Mutations in an antibody Fv modelled against a SUKH-3 domain-containing protein

The target is a SUKH-3 domain-containing protein from Paenibacillaceae.

Target sequence: MSKETLKILRDSGWYEGRSIDIKEIEENLERLGYIVFPEVKNFLKEFGNLVIEDSINDETHNTSIRFTNYDNCGSFKSEEKYAGESLVPVGMIDSGYLVLFVSESGKVYCSTGKLGDNSIEAWENLISGGGGKPWGNF

Starting Fv, with VH and VL each numbered sequentially: VH: QVQLQQSGAELVKPGASVKLSCKASGYTFSTHFLNWVRQRPEQGLEWIGWIFPLLGRTQYNEKFKGKATLTTDTSSSTAYMQLSRLTSEDSAVYFCARLRPGSPLDYWGQGTLVTVSA VL: DIVMTQSPATLSVTPGDRVSLSCRASQSIGRRLHWYQQKSHESPRLLIKYASTRVSGIPSRFSGSGSGSDFTLSINSVEPEDVGVYYCQNDTNGITTFGAGTKLELK

Structure prediction before any mutation:
């Protein structure tokens, strides 16, 4: 992970070995009908409740690892079809424009496509890279 | 190069519906948000809502829920807004505008005038 | 919802004047404040994004400042072509709110 990405994560309150109590997050997701798979639990323990703010290339981005205020909590079936596996919404990107997902296998997606095969790759692509690959290009 | 071409002016009667279009070119339509904005005569800008075409996801200004319906046809790179149960208060110019994720409204259509007259 | 308040409503200027337009948010919005210019019979045009970042192609006489709830658009030497209405805009949580606008006109 690049120095830039690590700095931004650490400024948000992330640290190596971070593991928070995710009981409330799990309960909320289960109430909405999601299964909180082991890889999703691992992601939430490390990154849950963080708000990551990044100002790169004349743009300011805000990523919140708390899935709230989604008007349409009905279905992400189209996203799951493109991903080929179950997705769990774990947060919001760009101040609520995009949804952040973690898959059953631990891959990371957003509303516009795949961010990475794991959280390290996903954060690097989101913060320092081009934002990942569009649906249909992975 | 990026272009948003809107449909022509509409003259309609109270109680009717109208469907406005916004045809996009010069960028990847399916992965950019398409916003709609109303401007009544001598008034400011009012945001109506946006649609994310790839997934059909929408967000509306509460004021326009039940009034406006946003749809797209990704095969023709065209966004639509249906306005229902029109009254004279809906007489306005309606703009479409593009939003790249993480960026504000950078490209605007030319506007469509809707006139609601008995 | 967040309310954006612009002042003054109208500003009458002479070319060459230095002017400032105010925009205030009803609560803190960080730097998620954008400025647009709309000339008569035209579509709005994005000038400044994220409070202070000038969009490519916008003349350097335009600048933005502020964070939190108080923001300013400055024109350091007004030109006749700058006549129009200026709107501030916030889009926190994917919800867009515009201010009522400041009309810039020549004396």

All structures and binding effects described here, however plausible, are computed rather than measured.

1. VH F33N+R57K is flagged for a possible large loss of predicted affinity. In the starting design, the first reference, VH F33 (CDR-H1) packs against target Y97 and L98, while VH R57 (CDR-H2) lies against target F76 and forms a salt bridge with target E79. The mutant cannot be placed reliably on the target, so its contacts are unknown and neither mutation can be singled out.

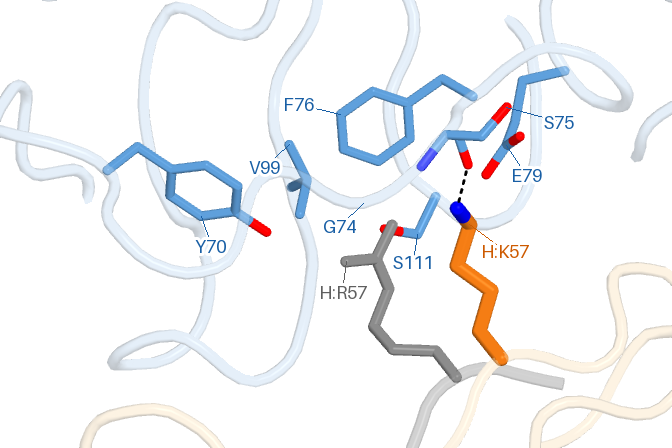
VH R57K near target Y70, F76 and E79, with the old side chain gray, the new one orange and target residues blue. Here and below, any dashes link polar atoms that lie close in one sampled model; the text counts only contacts that most of the models share.

2. VL G94S renders the binder more potent in the prediction. This CDR-L3 position keeps its backbone hydrogen bond to target S95, and the serine adds packing against target Y97. A small side chain probably fills space beside the ring, outweighing the loss of a hydrogen bond from VL R32 to target S95. The mutant becomes the reference.

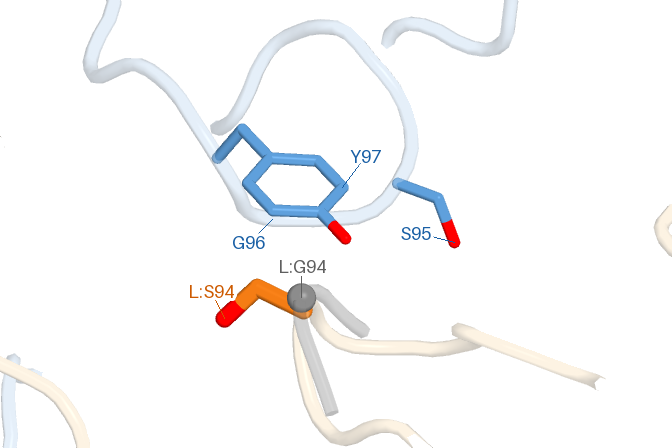
VL G94S with target S95, G96 and Y97.

3. Introducing VH R57S + VL S94K is predicted to lower binding sharply. In the reference, VH R57 rests on target Y70, and VL S94 contacts target S95 and Y97. The pair shortens one side chain and makes the other long and charged, but no dependable complex emerges to show which matters. Both are discarded.

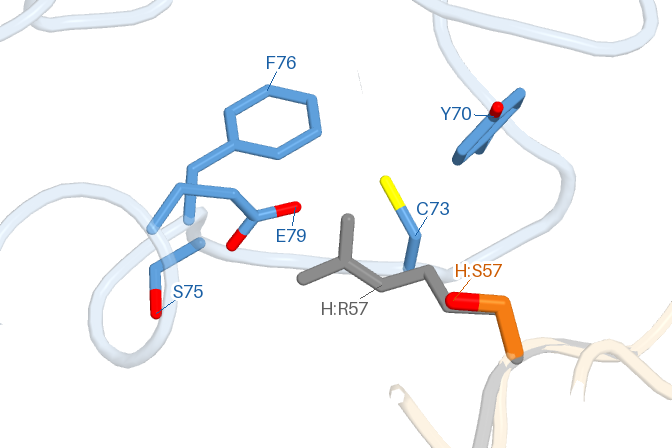
VH R57S, laid onto the earlier design's pose, near target Y70, F76 and E79.

4. Taken on its own, VL T96S appears binding-neutral in the model. The CDR-L3 threonine only grazes target Y97, and serine makes no lasting contact, so the missing methyl group probably contributes little. VH P101 gains packing on target D94, and VL R32 and S94 gain hydrogen bonds to target S95 and the G96 backbone, respectively, without net benefit. The reference is unchanged.

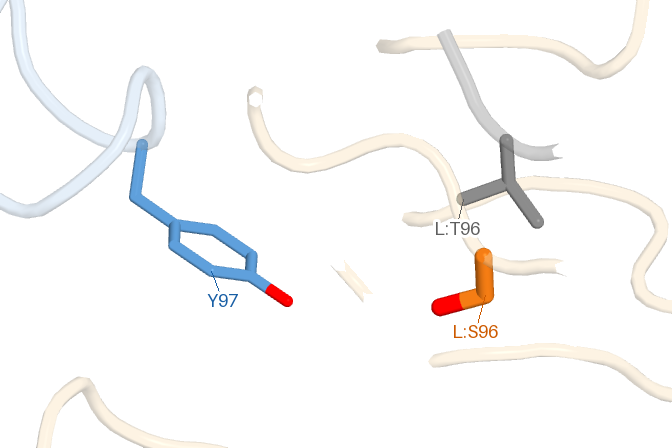
VL T96S with target Y97.

5. For mutant VL R32Y+T92V, predicted binding is enhanced. In CDR-L1, VL R32 packs on target D94 and S95 and forms a salt bridge with the aspartate. Tyrosine instead packs against and hydrogen-bonds to target N62, on a strand. VL position 92 (CDR-L3) only brushes target S95 before and after. Elsewhere, VH L54 and P101 gain packing on target T112 and D94, respectively, and VL K49 trades a salt bridge with target E59 for a hydrogen bond to the target D58 backbone. The tyrosine's ring and hydroxyl may suit this polar surface, although neither mutation is tested alone. Both enter the reference.

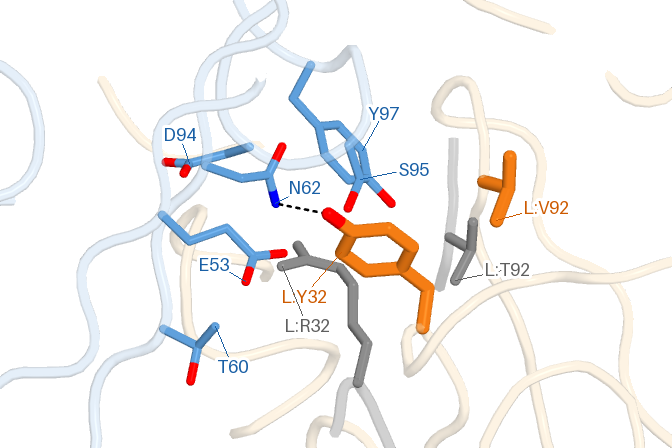
VL R32Y+T92V with target E53, N62, D94 and S95.

6. Once VH L54A + VL S94G is made, the binder is expected to grip far more loosely than the reference. Alanine in CDR-H2 loses the leucine's packing on target T112. Glycine keeps the backbone bond to target S95 but gives up contact with Y97. Since this undoes the gain of step 2, the reversion probably accounts for some of the loss. Neither is kept.

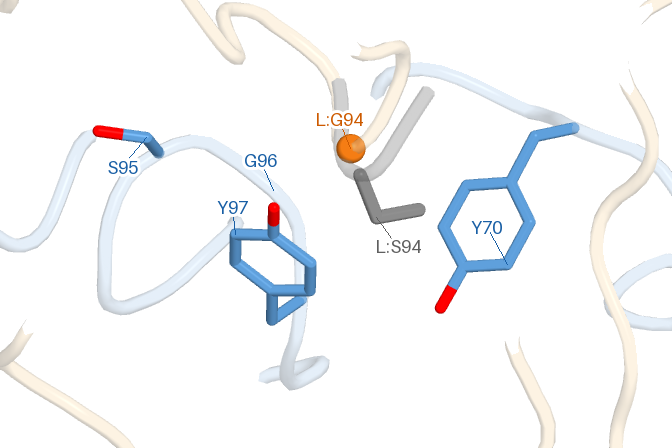
VL S94G with target Y70, S95, G96 and Y97.

7. The flag on VL S94D is a possible steep drop in predicted affinity. Aspartate retains both the backbone bond to target S95 and the packing on Y97, so local contacts do not explain the result. Farther away, VH L54 leaves target T112 and VH R57 leaves target F76. A larger, charged group may be hard to accommodate here without disturbing the rest of the interface. Serine stays.

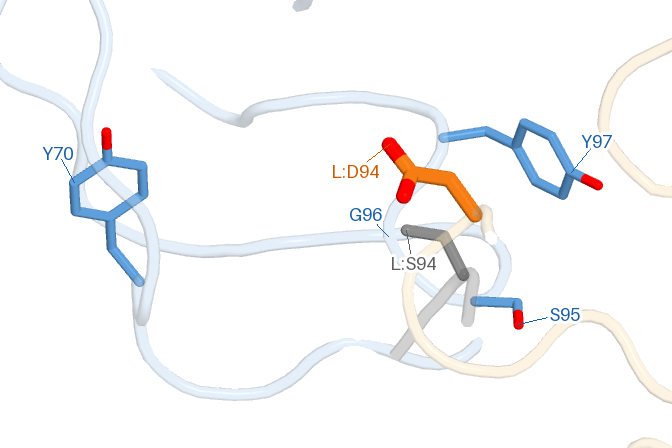
VL S94D with target Y70, S95, G96 and Y97.

8. VH R57L renders the binder much less potent in the model. Arginine packs on target F76 and pairs with E79, whereas leucine only skims target Y70 and C73. New packing of VH L55 on target S111 does not compensate. The position seems to need arginine's reach and polar tip, and the reference keeps it.

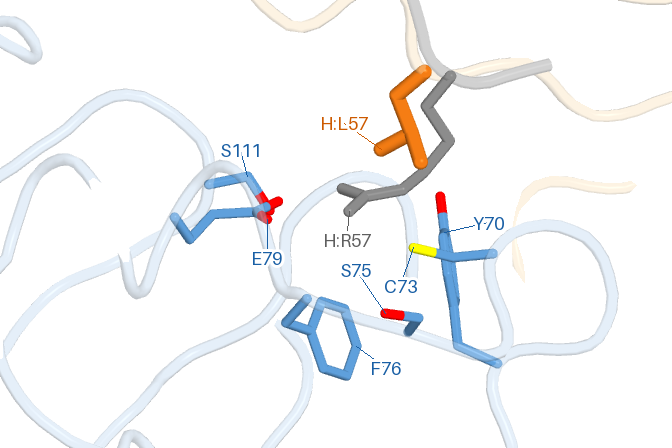
VH R57L with target Y70, C73, F76 and E79.

9. Introducing VL D91Y+N93L, both in CDR-L3, is predicted to lower binding. VL D91 hydrogen-bonds to and packs on target Y97; tyrosine packs on target G96 and Y97 but loses that bond. VL position 93 keeps its backbone bond to target S95. The binder shifts, gaining contacts with target P134, W135 and the N62 backbone, while VH W50, L54 and P101 lose their packing on target Y97, T112 and D94, respectively. Added bulk may displace the binder, though the two effects cannot be separated. The pair is dropped.

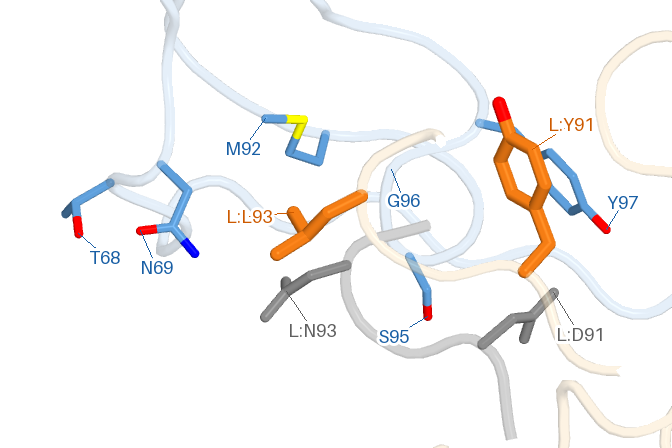
VL D91Y+N93L with target S95, G96 and Y97.

10. Taken together, VH F33W + VL Y32W appear to disfavor binding in the prediction. VH W33 covers target Y97 and L98 as phenylalanine does. VL W32 gives up the tyrosine's hydrogen bond and packing at target N62 and lies on target D94 and S95 instead, while VH L54 loses target T112. The missing hydroxyl is a plausible cause, but the extra bulk in VH may also count. The reference stands.

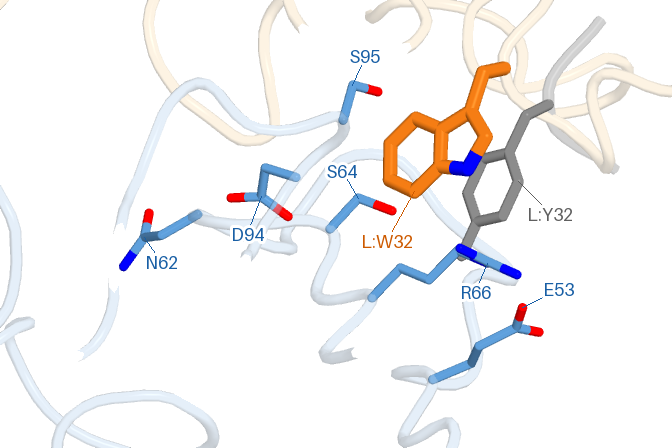
VL Y32W with target E53, N62, D94 and S95.

11. For mutant VH F33G+L55V, modelled binding is enhanced. Glycine abandons the packing on target Y97 and L98, and VH F52 picks up both. In CDR-H2, VH L55 packs only on target E79, whereas valine reaches S78, E79 and Y82 on the target helix as well as W135. VH T31 gains target P134, and VH L54 leaves target T112. VH R57 loses target F76 and the E79 salt bridge, and now engages target G96 and Y97. Smaller side chains may let CDR-H2 settle more closely, although the credit cannot be divided. Both are carried forward.

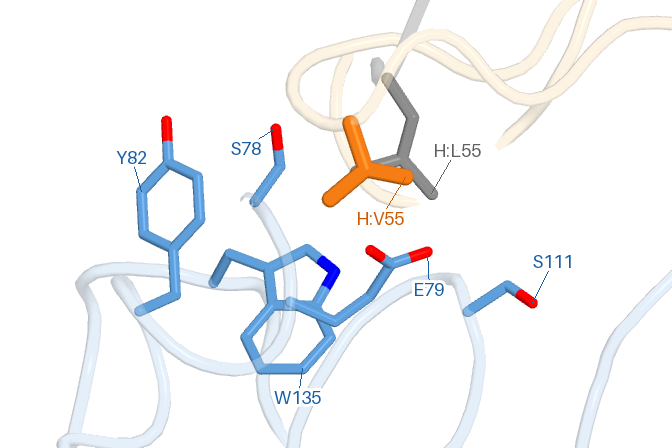
VH L55V with target S78, E79, Y82 and W135.

12. With VH G102N + VL S94R in place, the binder is expected to grip much more loosely than the reference. In CDR-H3, asparagine packs on target D94, which glycine only grazes. VL R94 keeps the serine's packing on target G96 and Y97, adds Y70 and S95, and hydrogen-bonds to the S95 backbone. VH R100 also gains target H61. However, VH F52 loses target Y97, and VL R31 and Y32 lose hydrogen bonds to target S55 and N62, respectively. The larger residues may win local contacts at their neighbors' expense. Neither is retained.

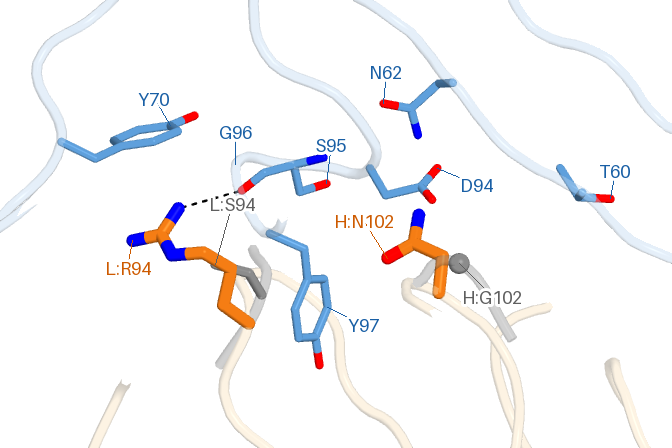
VL S94R + VH G102N with target Y70, D94, S95, G96 and Y97.

13. VH V55Y + VL S94L is flagged for a possible large loss of computed affinity. In the reference, VH V55 sits against the target helix and W135, and VL S94 against target G96 and Y97. The mutant yields no trustworthy binding arrangement. Crowding at either site is conceivable but cannot be confirmed, and the reference is unchanged.

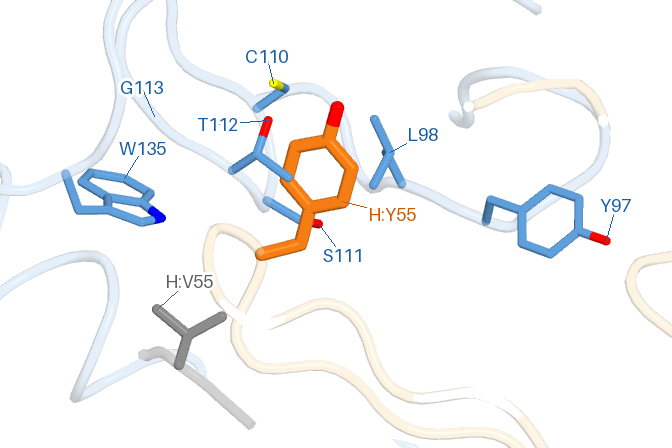
VH V55Y, laid onto the earlier design's pose, near target L98, S111, T112 and W135.

14. VH L99A renders the binder less potent in the prediction. The CDR-H3 leucine packs on target Y97, which alanine scarcely reaches. The binder moves, making new contacts through VH W50 and V55, while VH T31, F52 and L54 lose target P134, T112 and Y82, respectively. Leucine probably helps hold the binder in register around the target tyrosine, and it is kept.

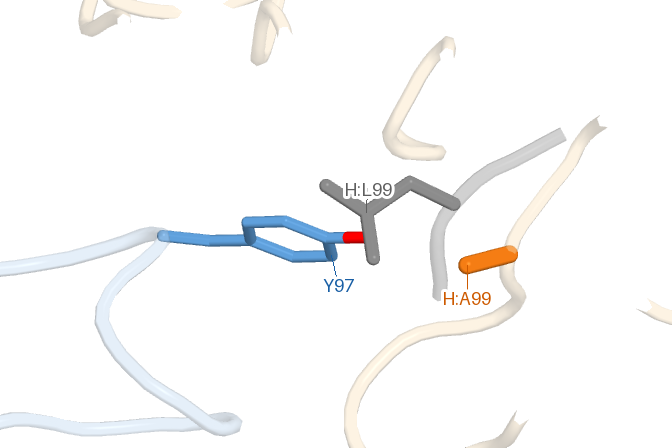
VH L99A with target Y97, the old binder laid onto the new pose.

15. Introducing VH R57K + VL S94N is predicted to lower binding. VH R57 packs on target Y97 and hydrogen-bonds to the backbone of target G96 and Y97; lysine only brushes this region. VL N94 keeps the serine's packing and adds hydrogen bonds to the target S95 backbone, while VL R31 loses its bonds to target S55 and T60. Positive charge alone may not replace arginine's branched set of hydrogen-bond donors, though the asparagine could also contribute. Both are discarded.

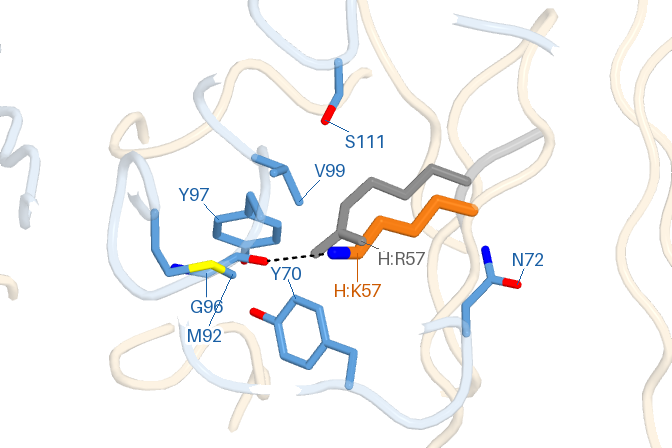
VH R57K with target N72, G96, Y97 and V99.

16. On its own, VH L54S appears to disfavor modelled binding strongly. Leucine packs on target Y82 and W135, whereas serine makes only glancing contact with target S111 and W135. The neighboring VH V55 also loses both aromatic residues. A small polar side chain probably leaves this hydrophobic patch poorly covered, and leucine stays.

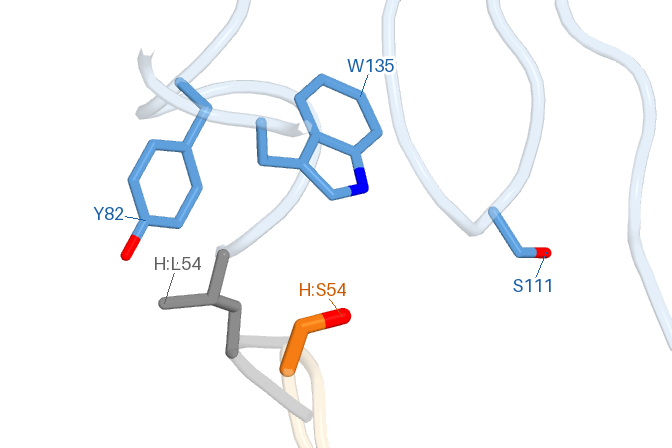
VH L54S with target Y82, S111 and W135.

The best design overall is the reference from step 11, carrying VH F33G+L55V and VL R32Y+T92V+G94S. It is predicted to bind far better than the starting design, with a confidently modelled interface.

Final sequence: VH: QVQLQQSGAELVKPGASVKLSCKASGYTFSTHGLNWVRQRPEQGLEWIGWIFPLVGRTQYNEKFKGKATLTTDTSSSTAYMQLSRLTSEDSAVYFCARLRPGSPLDYWGQGTLVTVSA VL: DIVMTQSPATLSVTPGDRVSLSCRASQSIGRYLHWYQQKSHESPRLLIKYASTRVSGIPSRFSGSGSGSDFTLSINSVEPEDVGVYYCQNDVNSITTFGAGTKLELK

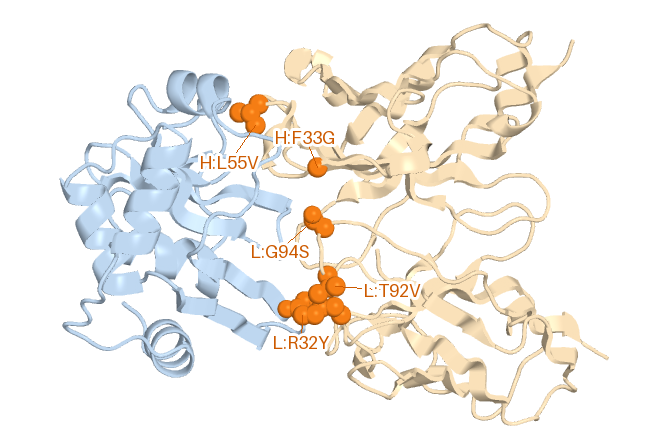
The final complex, with the target pale blue, the binder pale orange and side chains that differ from the start as orange spheres.

The predictions favor a binder that surrounds target Y97. Aromatic and aliphatic side chains at VH W50, F52, L99 and P101 pack against it, VL D91 hydrogen-bonds to it, and arginine at VH 57 reaches the target backbone there. Beside it, VL 94 does best as serine: glycine loses contact, and every larger residue tried, alone or in a pair, fares worse.

At target Y82 and W135, the models prefer aliphatic side chains, with leucine at VH 54 and valine at VH 55, the latter accompanied by glycine at VH 33. The polar strand surface suits hydrogen-bonding partners: VL Y32 for target E53 and N62, VL R31 for target S55 and T60, and VH R100 and S103 for target E59. The predictions argue against shrinking VH L54 or L99, replacing VH R57, or adding bulk or charge at VL 94, even where a larger residue makes more local contacts.